# Designing a minibinder against a helix and strand surface of IscA

A tyrosine stands out on one helix of the bacterial iron-binding protein IscA, with basic side chains nearby and a stretch of strands beside it. This was the surface that a 93-residue helical minibinder covered in the starting model.

Target sequence: MAISLTQSAADRVKSYLQKRGSGLGLRLGVKKTGCSGFAYVINYADAVEENDTVFEDRGVKVVVDSDSLPLIDGTEVDFIKQGLNEAFKFRNPRSKGECGCGESFNVG

Starting binder sequence: SEDEEDYEGYEVEFHSDLQLEDFLDYQNREILRALRRIRSRKKLRKIARQVKIHHRALMRFLKRNPNFPMGKQTRKALREFLRNYRALKKAAQ

This is the structural model for those sequences.
């Protein structure tokens, strides 16, 4: 499995990297936020560490640390307009939006 | 007294510099679009009330997270947001 991006997400990341003037690509990971919840953390990737896995889709490198990969492998990153905001959205086949031991995955 | 909607409990969370930058970039684009395109003070007041909700939530987040890492682009976007929000409030008066 792998991390994928929609064209919308890839375009947005490329524009941020260009505006910033530095960065290898996108870093995608998770942060524990409760009993069984995780929040996605999306940031610039400035380096690849020894245990990182690097995916590439639509011309964008996506760097994932070894602790995050089992939780988010197969996730599609999208960028959509939603209500009063515009944001990255994550479609993870392991995330059901439910709270449960070892299965729940929340998006913050 | 003013007729403002109160969005109690609305909170924002950012887990990285990029997420905050993205939020601010969107807010700035929408404010500037409104100031450029909307002539009705009533419509501007409606937008100002909506942006006020985001501004309040953002200030609360930053107060809770005084050491939140912000890159150069994010700091610029924040200054722009505060300036643009003030301009929107003035136009909506």
């Amino acid at each position: 499995m792998a991390i994928s991006l929609t064209q919308s997400a890839a375009d947005r990341v490329k524009s941020y990297l260009q505006k910033r003037g530095s960065g290898l690509g996108l870093r995608l990971g998770v942060k524990k936020t409760g009993c069984s919840g995780f929040a996605y953390v999306i940031n610039y990737a400035d380096a690849v560490e020894e245990n990182d896995t690097v995916f590439e889709d639509r011309g964008v490198k996506v760097v994932v640390d070894s602790d995050s990969l089992p939780l988010i492998d197969g996730t599609e990153v999208d960028f959509i307009k939603q209500g009063l905001n515009e944001a990255f959205k994550f479609r993870n086949p392991r995330s059901k939006g439910e709270c449960g031991c070892g299965e729940s995955f929340n998006v913050g | 007294s003013e007729d403002e909607e109160d969005y109690e409990g609305y909170e924002v969370e950012f887990h990285s510099d990029l997420q905050l930058e993205d939020f601010l970039d969107y807010q700035n684009r929408e404010i500037l679009r409104a100031l450029r395109r909307i002539r009705s003070r009533k419509k501007l007041r409606k937008i100002a009330r909506q942006v006020k909700i985001h501004h309040r939530a953002l200030m609360r987040f930053l107060k809770r997270n005084p050491n939140f890492p912000m890159g150069k682009q994010t700091r610029k976007a924040l200054r722009e947001f505060l300036r643009n929000y003030r301009a929107l409030k003035k136009a909506a008066q």

The structures were all computed, and every statement about binding was inferred from them, with nothing measured. Each round mutated the parent sequence, meaning the best binder up to that point.

## The first helix against the target's aromatic patch

Round 1 combined D to F at position 22 with F to Y at position 23, and predicted binding stayed about level. Binder F22 gave up the aspartate's hydrogen bond to target Y16 and lay against target R12, Y16, F79 and F88, while binder Y23 settled against target N85. The added packing may have offset contacts lost elsewhere, including those of binder L18 with target Y16 and I42. Neither mutation was kept.

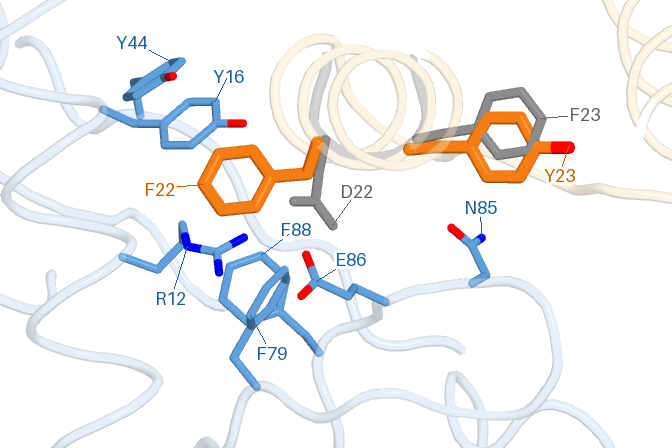
D to F at position 22 and F to Y at position 23, with old side chains gray, new ones orange, and target residues including Y16, F79 and N85 blue. Each close-up shows one of several predicted models, with close polar atoms joined by dashes; the description keeps to bonds found in a majority of the models.

Round 2, D to V at position 17 with Y to H at position 26, was predicted to weaken binding severely. In the parent, binder D17 grazed target N43 and Y44, and binder Y26 rested on target L84, N85 and E86. The variant could not be placed reliably, and the blame could not be divided between the mutations.

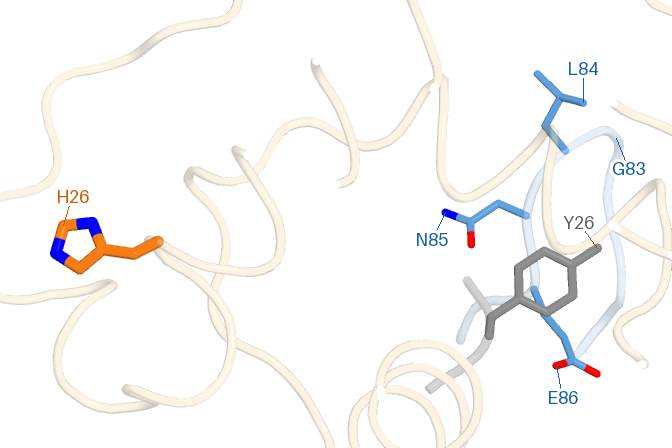
Y to H at position 26, overlaid on the parent's pose beside target L84, N85 and E86.

For L to W at position 18, in round 3, the predicted effect was strongly negative. The leucine had nestled among target Y16, I42, N43 and Y44, where helix meets strand. No trustworthy complex emerged with tryptophan, perhaps because its rigid rings were too big for that space.

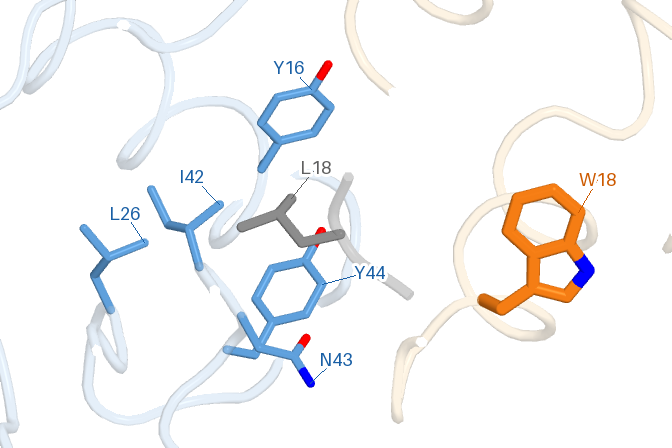
L to W at position 18, overlaid on the parent's pose among target Y16, I42 and Y44.

Round 4 paired L to V at position 18 with H to Q at position 54 and was predicted to impair binding greatly. Binder H54, on the second helix, had leaned on target L84. The variant had no dependable placement, though a shorter, beta-branched valine would plausibly underfill the leucine's site.

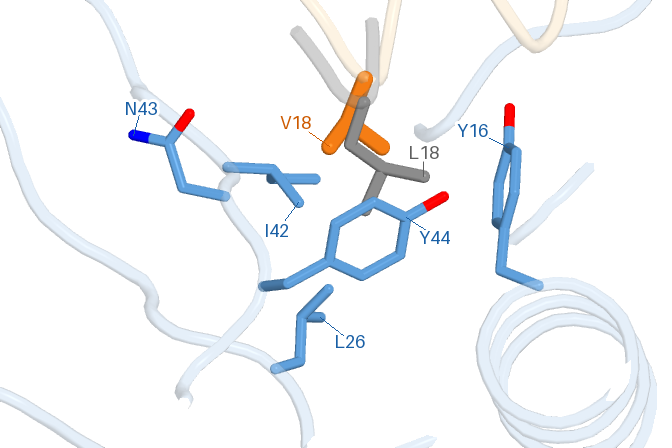
L to V at position 18, near target Y16, I42 and Y44.

Round 5 introduced E to F at position 21 and F to Y at position 23, with a negative predicted effect. Binder F21 touched target Y16 and K19 but could not make the glutamate's hydrogen bond to target Y44, a possible cause of the decline. Binder Y23 again met target N85.

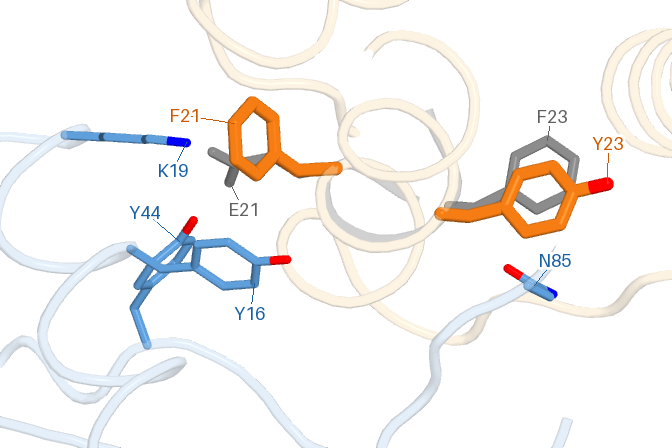
E to F at position 21 and F to Y at position 23, with target Y16, K19, Y44 and N85.

In round 6, D to N at position 22 and K to R at position 43 were together predicted to improve binding. Binder N22 retained the contacts with target Y16 and F79 and added a hydrogen bond to the backbone of target E86. An amide can donate to a backbone carbonyl, which a charged aspartate cannot. Binder D25 also traded its salt bridge with target R12 for a hydrogen bond to target Y16. Binder R43 made no lasting contact, so N22 seemed the likelier contributor, although it was not tested alone. Both mutations entered the parent sequence.

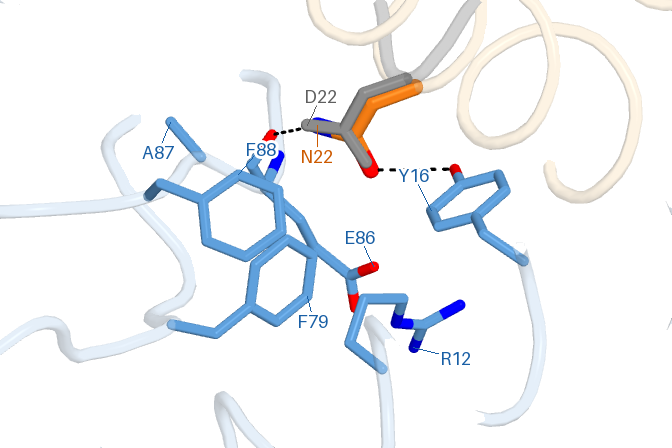
D to N at position 22, facing target Y16, F79 and E86.

## The helix's opening turns and the target strand

Round 7 changed D to N at position 17, and the predicted effect was sharply negative. Either residue only brushed target N43, but the neighbours suffered: binder H15 lost target K31, binder L18 lost its backbone hydrogen bond to target N43, and binder E21 lost its salt bridge to target K19. A negative charge often stabilizes the start of a helix, so the aspartate may have held this segment in shape.

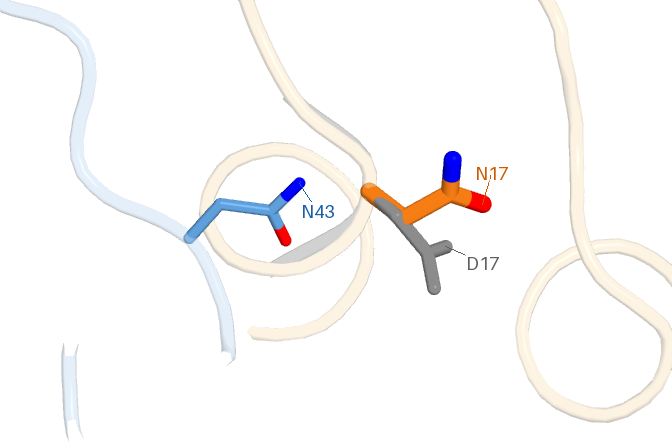
D to N at position 17, next to target N43.

Round 8, L to F at position 18 plus R to M at position 29, was predicted to weaken binding. Binder F18 reached target F88 but lacked the backbone hydrogen bond to target N43, and binder N22 came off target F79. Methionine removed a likely repulsion from target R12, along with a salt bridge to target E86. Either mutation could have been responsible.

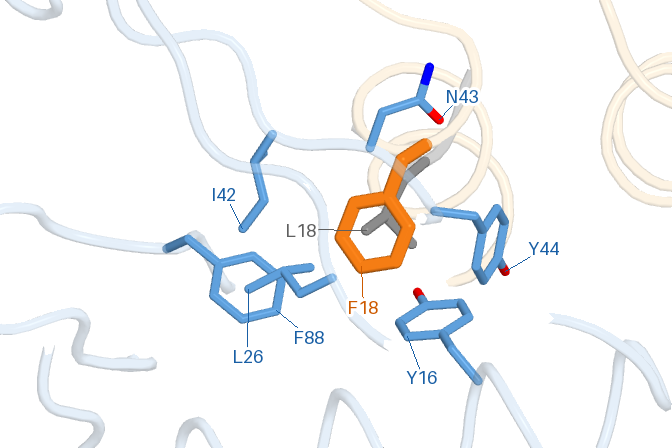
L to F at position 18, among target Y16, I42, Y44 and F88.

Q to N at position 19 and H to Q at position 54 left predicted binding essentially unchanged in round 9. The shorter binder N19 scarcely reached target I42, and binder Q54 no longer held against target L84. Those contacts therefore looked dispensable, which pointed toward valine as the trouble in round 4. The parent sequence was retained.

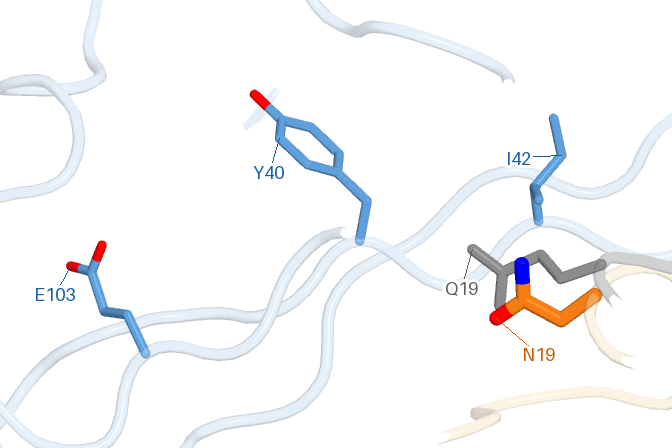
Q to N at position 19, with target Y40 and I42.

Round 10 brought E to Q at position 21 and Q to H at position 27, a pair predicted to impair binding. Binder Q21 preserved the contacts with target Y16 and Y44 but, being neutral, lost the salt bridge to target K19. Binder H27 lost a faint contact with target L84 and N85. The missing charge was a plausible but unproven cause.

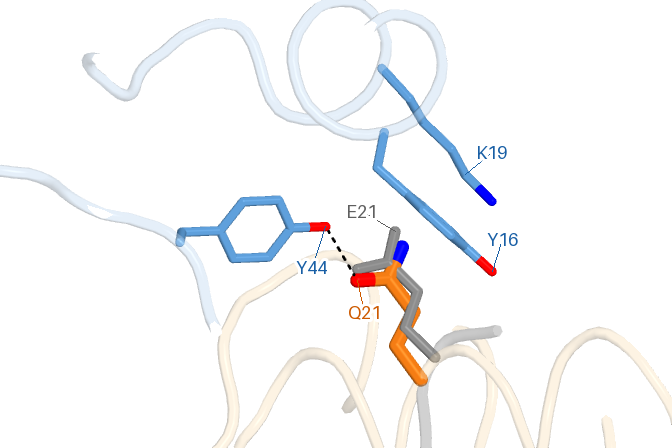
E to Q at position 21, beside target Y16, K19 and Y44.

With D to L at position 17, round 11 was predicted to weaken binding drastically. No credible bound arrangement was found. Since the aspartate had hardly touched target N43, this again suggested a structural role within the binder.

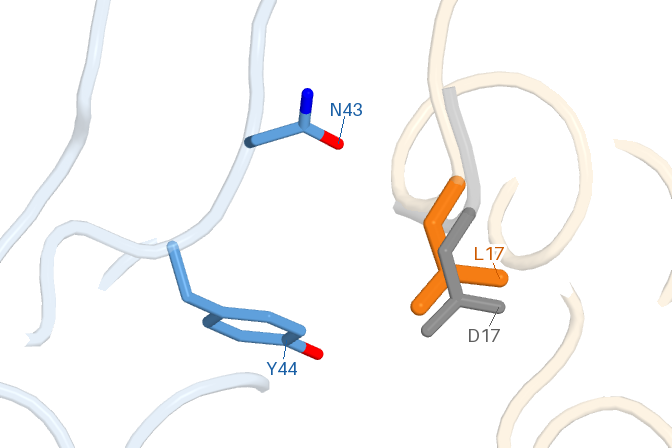
D to L at position 17, near target N43 and Y44.

Round 12 tried Q to L at position 19 with H to N at position 54, and the predicted effect was negative. Binder L19 sat on target I42 as glutamine had, while binder N54 exchanged packing against target L84 for a hydrogen bond to its backbone. These contacts did not explain the result.

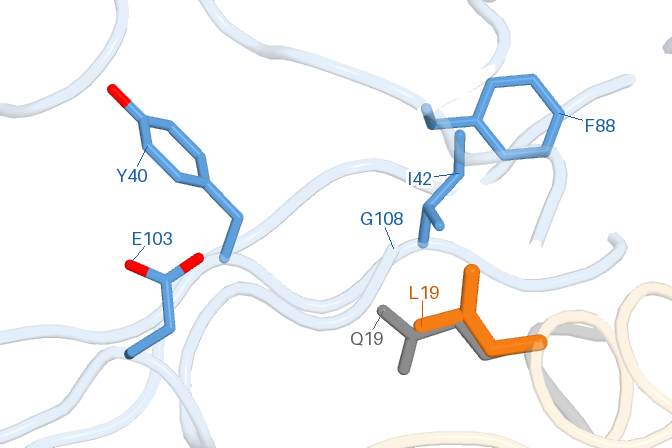
Q to L at position 19, with target Y40, I42 and F88.

## The binder loop and the helix face beyond it

In round 13, H to M at position 15 and E to W at position 21 were predicted to impair binding heavily. Binder H15 had spanned target K31, A39 and V41, of which methionine kept only V41. Binder W21 lay against target R12, Y16 and K19 but lacked the glutamate's polar bonds, and binder N22 parted from target Y16. The bulky ring may have displaced the helix, though the loop mutation could also have contributed.

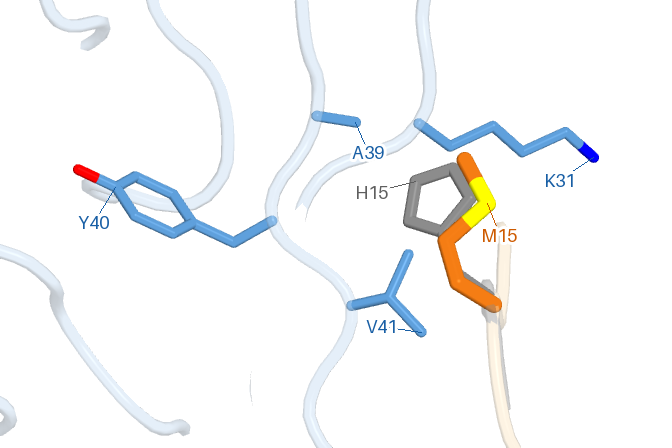
H to M at position 15, over target K31, A39 and V41.

Round 14 joined S to L at position 16 to D to T at position 17, with a large negative predicted effect. Binder S16 had hydrogen-bonded to the backbone of target I42 and touched target N43. The variant's position was too uncertain to interpret, but the result fitted the earlier replacements of binder D17.

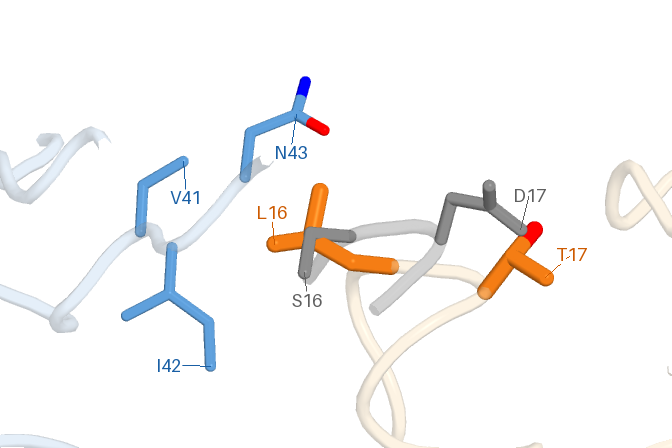
S to L at position 16 and D to T at position 17, along target V41, I42 and N43.

N to A at position 22 and D to R at position 25, in round 15, were predicted to strengthen binding. Binder A22 stayed against target Y16 and F79 without the asparagine's hydrogen bonds. Binder R25 lay on target Y16, giving up a hydrogen bond to it and replacing a salt bridge to target K19 with like charges in proximity. Binder E21 also lost its bridge to that lysine, while binder L18 gained target F88. Closer nonpolar packing and the helix preference of alanine and arginine may have outweighed the polar losses. Both mutations were carried forward.

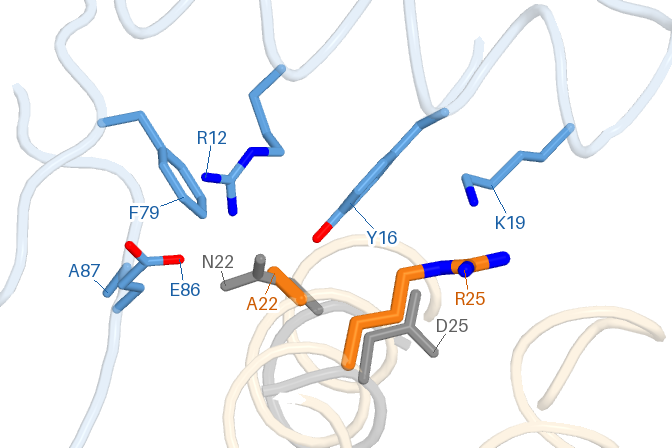
N to A at position 22 and D to R at position 25, facing target R12, Y16, K19 and F79.

Round 16 changed S to G at position 16, and the predicted effect was positive. Glycine only skimmed the target strand and lost the serine's hydrogen bond, and binder H54 left target L84. However, the backbones of binder H15 and D17 now hydrogen-bonded to the backbone of target I42, and that of D17 also bonded to target N43. Glycine's small size and flexibility probably let the loop pair with the strand edge. It joined the parent sequence.

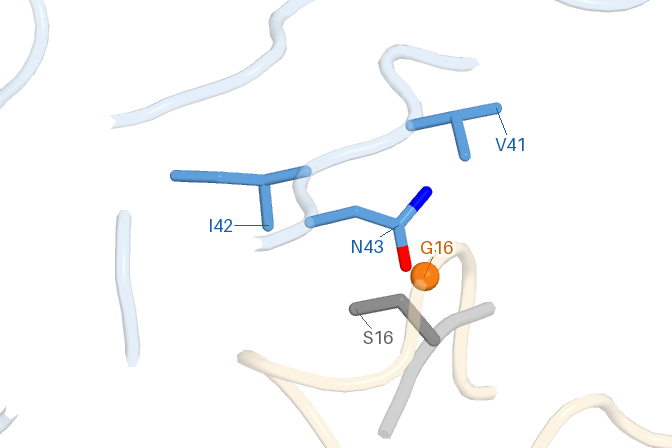
S to G at position 16, alongside target V41, I42 and N43.

Round 17, D to T at position 17 with F to Q at position 23, was predicted to weaken binding. Binder T17 pressed against target N43 but lost the backbone pairing with target I42, and binder L18 withdrew from target F88. Binder Q23 still met target N85, making threonine the likelier cause.

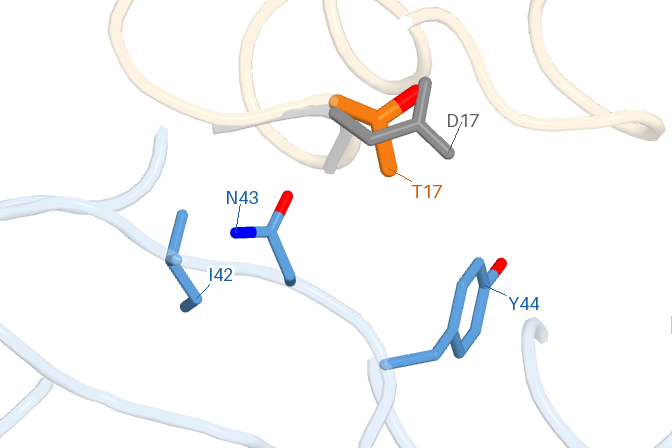
D to T at position 17, by target I42, N43 and Y44.

In round 18, L to Q at position 18 was predicted to impair binding severely. The leucine had been enclosed by target Y16, I42, N43, Y44 and F88, and the variant yielded no convincing complex. Burying a polar amide in that largely nonpolar site was probably costly.

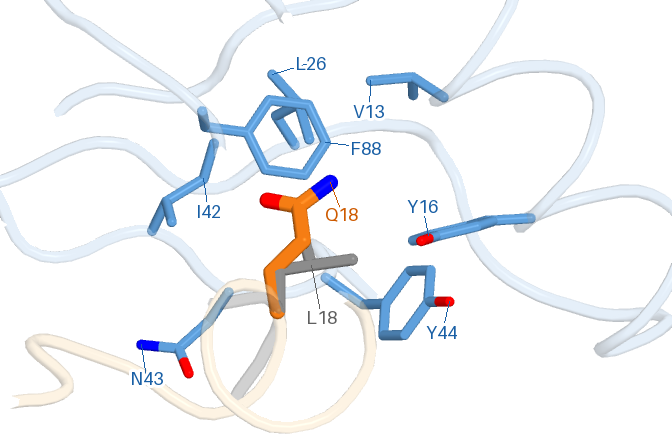
L to Q at position 18, overlaid on the parent's pose among target Y16, I42, Y44 and F88.

## The whole interface

The best design came from round 16 and was predicted to bind far better than the start. It carried S to G at position 16, D to A at position 22 (by way of N), D to R at position 25 and K to R at position 43.

Final binder sequence: SEDEEDYEGYEVEFHGDLQLEAFLRYQNREILRALRRIRSRKRLRKIARQVKIHHRALMRFLKRNPNFPMGKQTRKALREFLRNYRALKKAAQ

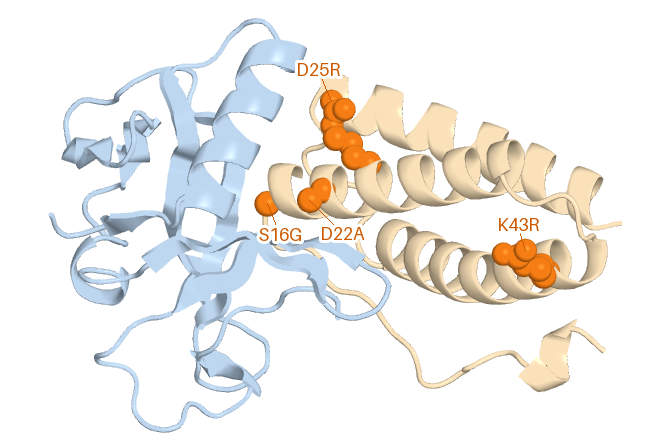
The final complex, with the target pale blue, the binder pale orange and side chains that differ from the start as orange spheres.

The predictions favored a binder that paired its backbone with the target strand at I42 and set a leucine, at position 18, between that strand and target Y16. Around this anchor they favored glycine at binder position 16 and aspartate at 17, despite that side chain's minimal contact. On evidence from paired mutations, they also favored histidine at 15, glutamate at 21 to bond with target Y44, and a small alanine at 22 with arginine at 25 against target Y16. Binder Y26 and R29 covered the region around target E86, although neither was tested alone.

The changes to avoid, by these predictions, were any of the tested replacements for binder D17, a larger, smaller or polar residue at 18, and probably an aromatic ring at 21.